Shaping a nanobody against Werner syndrome protein

The target is a segment of a variant of human Werner syndrome protein, a helicase involved in DNA repair. The site lies on its helices and neighboring loops, where nonpolar side chains mix with polar and charged ones.

Target sequence: GSSGSSGSSQPVISAQEQETQIVLYGKLVEARQKHANKMDVPPAILATNKILVDMAKMRPTTVENVKRIDGVSEGKAAMLAPLWEVIKHFCQTNSVQTDLFSSTKPQSGPSSG

Starting nanobody: QVQLVETGGGLVQAGGSLRLSCAASGNSPSFVVMGWYRQAPGKQRELVAAIDDDGLTLYADSVQGRFTISRDNAKNAVYLQMNSLTPEDTAVYFCNAKRFRGRSGSRFEAYWGQGTQVTVSS

Folding the sequences together gives this model.
């Protein structure tokens, strides 16, 4: 398939990748609840469901990469470290790739959609 | 030695409005999450509203549509506009602010104000 630009509204992912994302998303939901409780913040303030979906898809494992997720401010990035540690562990255990971002560097300014 | 100072509490008639303000003392760090909690006599303290540094807000179901949280990042201040007040809103309201430190984010500092009384008379 082609790369580098949006073509279709339907993603082209394997059944195995879809299952990986679903399982990882569930683990991130569990981690969100646990760590939100420890931090005394509402779970949605720690990470919205949209952020968790994007984290399950892109699987960031560094502060630099988690900041590339839409909705993650520089201040919030530090709150998400427990979640990216879950991603690291899950991906090591299941032999799947992490940090599925394009090779272009993120821009340092705010980006409005 | 960060201190959060609440203002704007007081006595108001049912159906009325109040605006609470909370500002950090001079040399305060930037906070990631700020919010308001309340505690009525004999009850547990409960979250009223929270707002993160990107403007994402969350409200307790009991205040939905009546209260609005906002913040001024430059002033390290958070505000709560309370409309359509009822006697059930009577409580001490506490400002809370959090910053997160370290690589893991598990190191956090939470700061609390001393509280401001809101009393809604019927």

All structures and binding outcomes here are computed, not measured. Residues are numbered sequentially along each chain, not by an antibody scheme. Each step makes substitutions in the template, meaning the best nanobody so far, whose three binding loops are CDR1, CDR2 and CDR3.

What does F100->M + G105->M do in CDR3, where F100 rests on target M39 and M79, and G105 grazes target M39, A78, M79 and A81?

Predicted binding stays about level, and the template is kept. M100 lies against target A78 and M79, while M105 meets target M39, M79 and P82. The methionines may simply cover much the same nonpolar patch in another way.

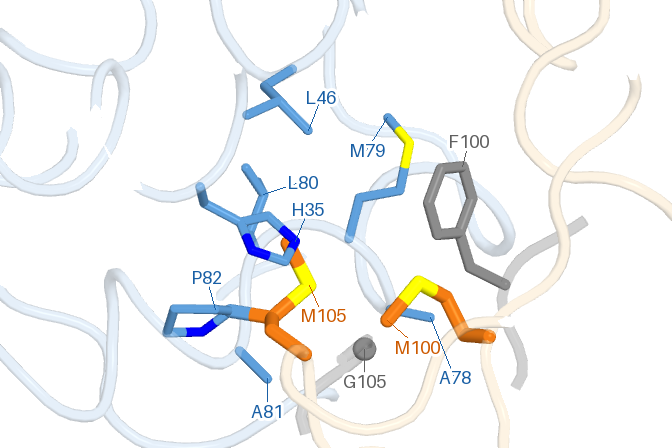
F100->M + G105->M near target A78, M79 and P82, with old side chains gray, new ones orange and target residues blue. Dashes in these pictures mark polar contacts in a single prediction; a bond that most other predictions lack is treated as absent in the text.

In CDR2, D53 hydrogen-bonds to target S73, while R107 in CDR3 has no stable partner. How does D53->S + R107->E fare?

This design is expected to be a weaker binder, and it cannot be placed reliably on the target. Serine may be too short to keep the hydrogen bond, though the charge reversal could also contribute.

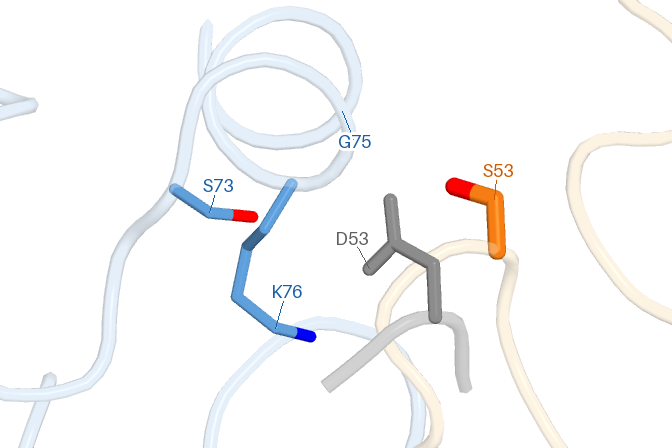
D53->S beside target S73, G75 and K76.

What follows from K98->A + R103->I in CDR3, given that K98 hydrogen-bonds to the target's D40 backbone and leans on its D40 and V41, while R103 holds no lasting contact?

By the model, the nanobody is far less likely to bind, and its position becomes uncertain. An alanine side chain cannot donate a hydrogen bond, making K98 the likelier cause, although the pair does not isolate it.

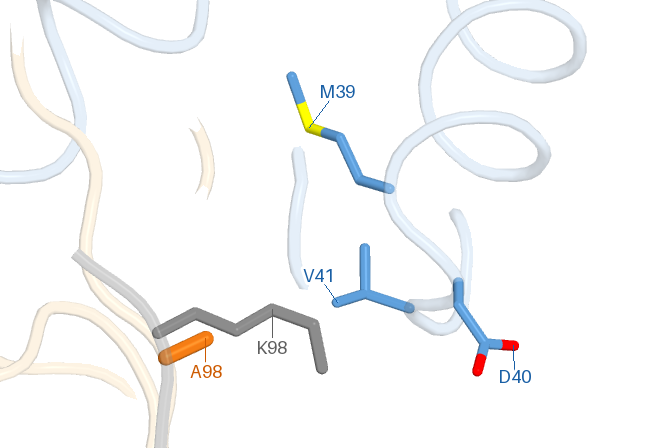
K98->A with target M39, D40 and V41.

L56 in CDR2 sits against target I45. What happens with L56->V alone?

A weaker binder is expected, with no dependable structure to inspect. Valine is shorter and branches nearer the backbone, so it may lose reach toward the target without offering a polar interaction in exchange.

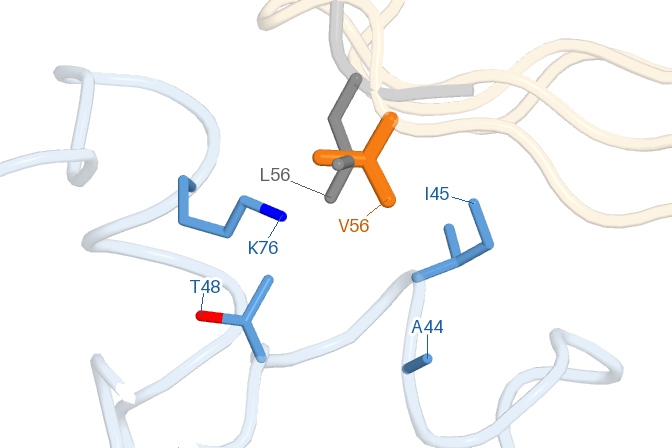
L56->V near target A44, I45, T48 and K76.

What is the effect of R103->L, at a CDR3 position with no regular target contact?

The design is about as likely to bind as before, by the model, so the template stands. Leucine finds no consistent partner either. This tolerance supports the inference that losing K98 drove the earlier drop.

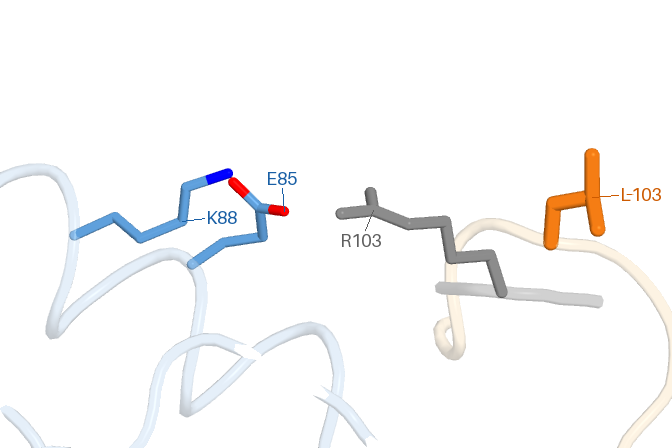
R103->L with target E85 and K88.

V32 in CDR1 touches target G75 and M79, and D54 in CDR2 skims target G71 and S73. Where does V32->N + D54->T lead?

It leads to a design that is less likely to bind, by the model, and has no settled pose. A polar amide may suit valine's close-packed spot poorly, but the threonine's share is unknown.

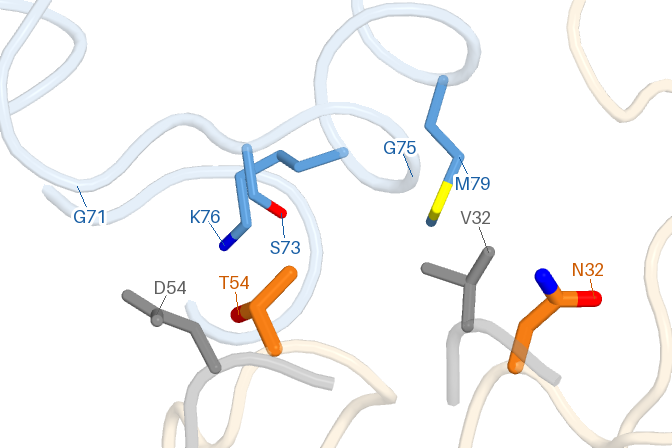
V32->N + D54->T near target G71, S73, G75, K76 and M79.

How does D52->S + K98->R compare, when D52 in CDR2 forms a salt bridge with target K76, and K98 engages the target's D40 backbone and V41?

It is expected to be a much weaker binder, and its contacts cannot be assigned. Serine lacks the charge for a salt bridge, while arginine keeps lysine's charge but has a broader tip. Either could be responsible.

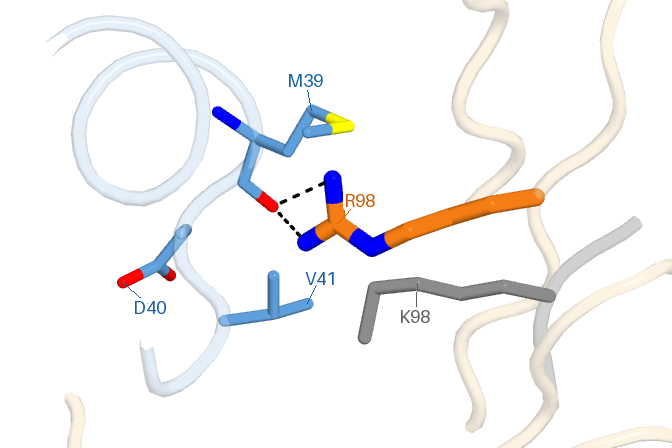
K98->R beside target M39, D40 and V41.

V33 in CDR1 nestles among target V41, I45 and M79. What does V33->W bring?

Binding becomes far less likely, by the model, and no trustworthy pose emerges. Both residues are hydrophobic, so size is the probable cause: a space that accommodates valine may have no room for tryptophan's two rings.

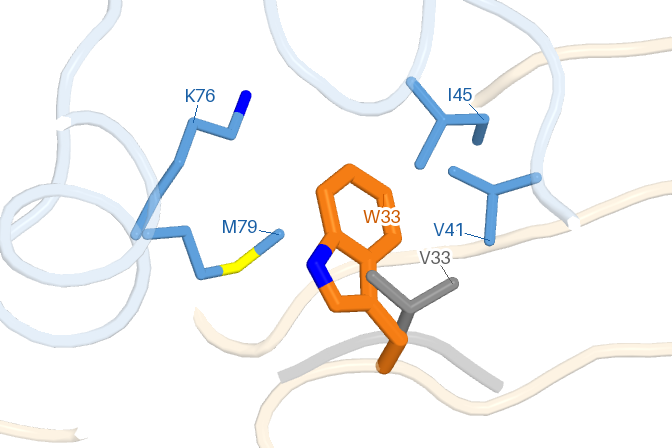
V33->W among target V41, I45, K76 and M79.

D54 in CDR2 only brushes target G71 and S73. What comes of D54->Q?

The result is expected to be a stronger binder and becomes the template. Q54 now settles against target S73. Glutamine's extra length probably helps it reach this target loop, and removing a charge beside the binder's acidic D52 and D53 may also help.

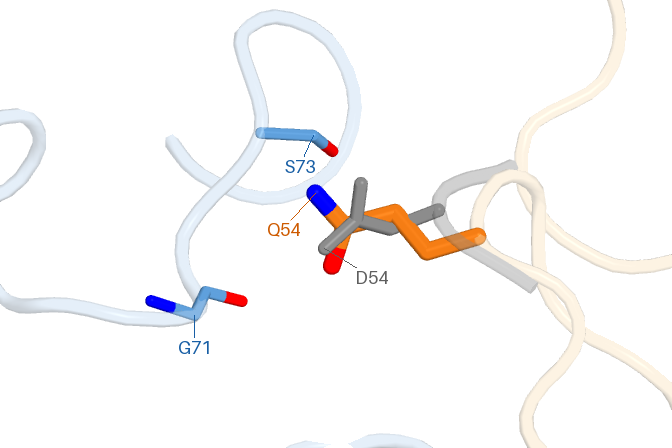
D54->Q next to target G71 and S73.

With Q54 against target S73 and L56 against target I45, what does Q54->M + L56->T do?

Expected binding hardly changes, so neither substitution is kept. M54 contacts both G71 and S73 on the target, while T56 only grazes its A44, I45 and T48. A gain at one position may offset a loss at the other.

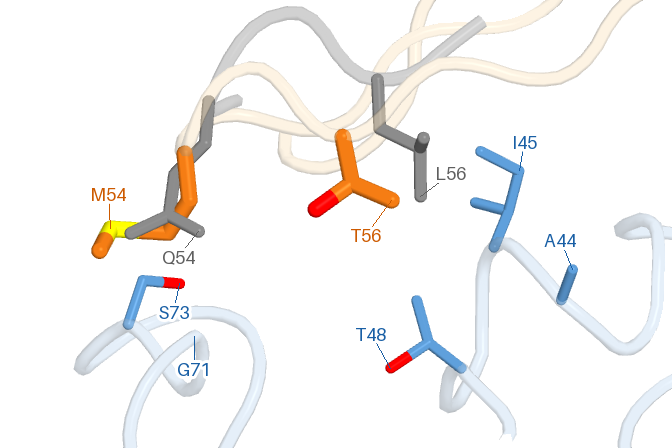
Q54->M + L56->T with target A44, I45, T48, G71 and S73.

In this template, V32 rests on target G75 and L56 on target I45. How does V32->N + L56->F turn out?

A much weaker binder is expected, with no reliable placement. Both designs carrying N32 fall behind, which casts suspicion on it, but it is never tested alone. The rigid phenylalanine ring may also fit poorly.

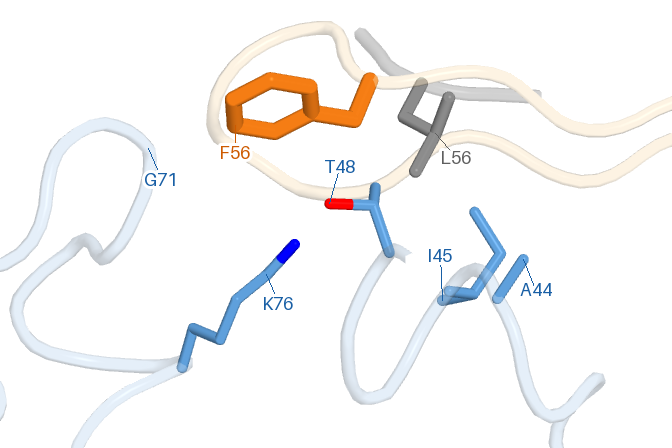
L56->F near target A44, I45, T48, G71 and K76.

What about L58->A + G102->K, where L58 in CDR2 covers target P42, A44 and I45, and G102 in CDR3 just reaches target A78?

By the model, this design is more likely to bind, and both substitutions enter the template. A58 still touches target P42 and I45, while K102 has no steady partner at this stage. The contacts do not explain the gain, though a smaller residue at binder position 58 might ease the approach.

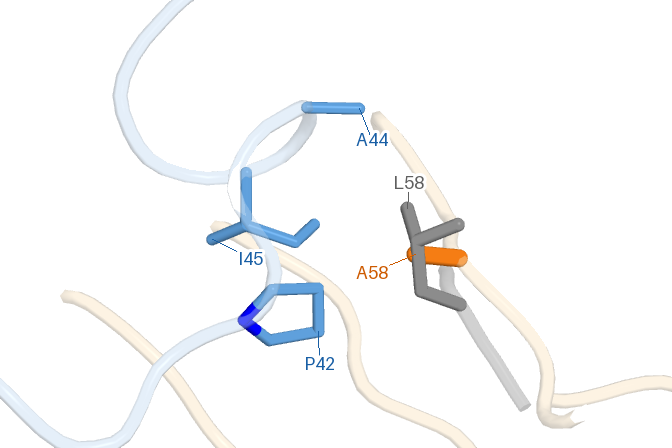
L58->A with target P42, A44 and I45.

D53 hydrogen-bonds to target S73, and K98 to the backbone of target D40. What results from D53->L + K98->Q?

The nanobody is expected to be a far weaker binder, and its pose is unresolved. Leucine's side chain cannot hydrogen-bond, and glutamine lacks lysine's charge and reach. Disturbing these polar contacts is the likely cost, in unknown proportions.

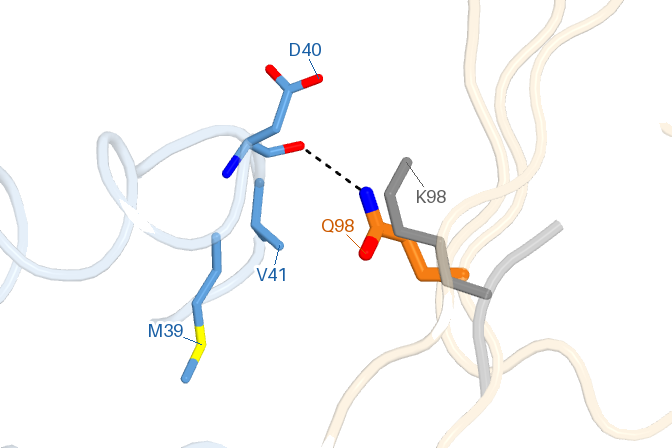
K98->Q beside target M39, D40 and V41.

In CDR2, A50 lies against target P42, and I51 lightly touches target I45. What is the effect of A50->R + I51->A?

The model makes this design much less likely to bind and gives it no clear pose. Arginine may crowd a nonpolar spot sized for a methyl group, and trimming I51 may remove support for the loop itself.

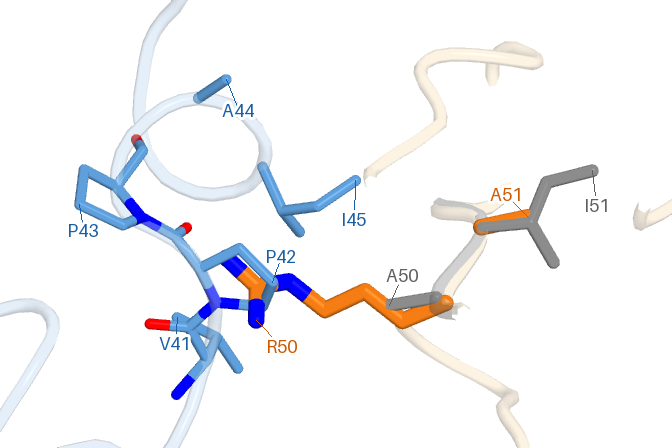
A50->R + I51->A overlaid on the template's pose, with target V41, P42, P43, A44 and I45.

Neither S106 nor E109 in CDR3 keeps a contact with the target. What does S106->L + E109->Y do?

A stronger binder is expected, and the pair is carried forward. L106 reaches target A78 and P82, while Y109 remains without a stable partner. Elsewhere, V32 loses contact with target K76, and F100 with target A78. Leucine's new hydrophobic contact plausibly explains the gain, though a role for tyrosine cannot be excluded.

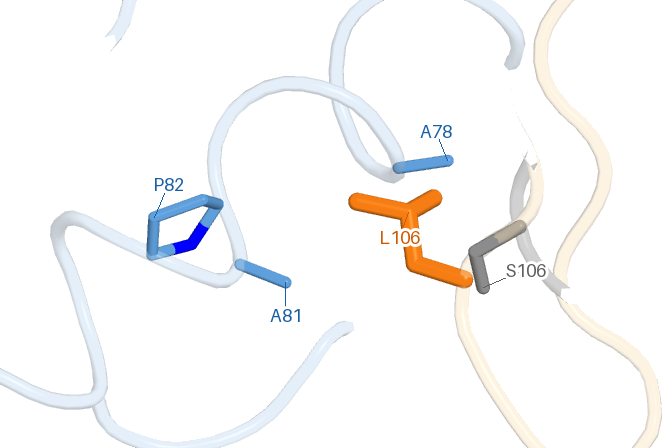
S106->L near target A78, A81 and P82.

How does L56->R + F108->E fare, given that L56 leans on target I45 and F108, in CDR3, on target M39?

It is more likely to bind, by the model, and becomes the template. R56 lies against target G71 and hydrogen-bonds to its backbone, despite the nearby positive charge of target K76. E108 only skims target K38 and M39. Binder V32 and D52 gain packing against target K76, and A50 against target I45. Meanwhile V33 leaves target V41, and hydrogen bonds are lost from framework Y37 to target D40 and from K98 to that residue's backbone. Arginine's long, polar side chain may bring an advantage that valine, threonine and phenylalanine do not, but two substitutions and so many shifts leave the cause open.

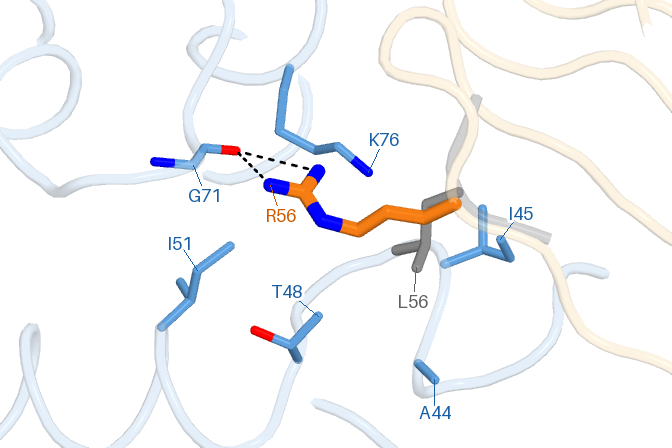
L56->R with target I45, T48, G71 and K76.

V32 now touches target G75 and K76, and R101 in CDR3 brushes target A78. What follows from V32->Y + R101->L?

This design is expected to be a much weaker binder, so the template stays. Its position on the target is uncertain. Tyrosine may be too large to sit so near the target helix, and the asparagine designs suggest that polarity is also unwelcome, but losing R101 could matter too.

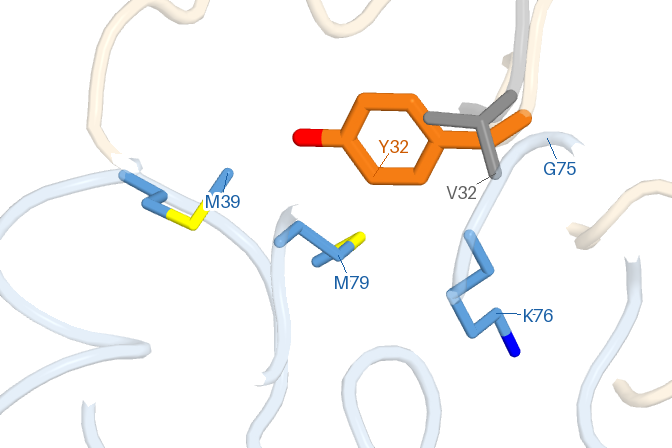
V32->Y near target M39, G75, K76 and M79.

The best design overall carries D54->Q + L56->R + L58->A + G102->K + S106->L + F108->E + E109->Y and is expected to be a far stronger binder than the starting nanobody.

Final sequence: QVQLVETGGGLVQAGGSLRLSCAASGNSPSFVVMGWYRQAPGKQRELVAAIDDQGRTAYADSVQGRFTISRDNAKNAVYLQMNSLTPEDTAVYFCNAKRFRKRSGLREYAYWGQGTQVTVSS

Its interface is predicted with confidence. In this structure, Y37 hydrogen-bonds to the backbone of target D40 and K98 to that of target M39, while K102 lies along target A78, A81 and W84.

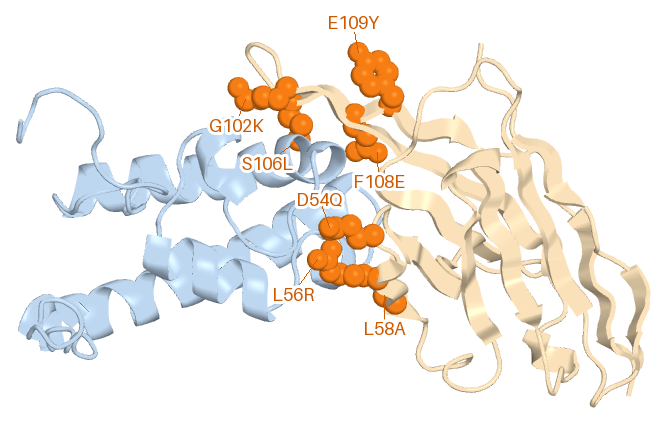
The whole final complex, with the target pale blue, the binder pale orange and side chains that differ from the start as orange spheres.

The predictions favor a compact nonpolar center on the binder: V33 against target I45 and M79, V32 against target G75 and K76, and A50 and A58 over target P42 and I45, with framework L47 also on that proline. Larger hydrophobic side chains suit CDR3, where F100 covers target M39, A78 and M79, and L106 reaches target P82.

Around that center, they favor an acid at binder position 52 for target K76, a hydrogen-bond partner at 53 for target S73, and lysine at 98 for the target backbone. Long polar side chains, Q54 and R56, suit the target loop around G71. Of the retained substitutions, only Q54 is tested alone.

The predictions argue most directly against tryptophan at binder position 33 and valine at 56. With less certainty, since the evidence comes from pairs, they also disfavor polar or bulky residues at binder position 32, a large charged residue at 50, and replacing the binder's D52, D53 or K98.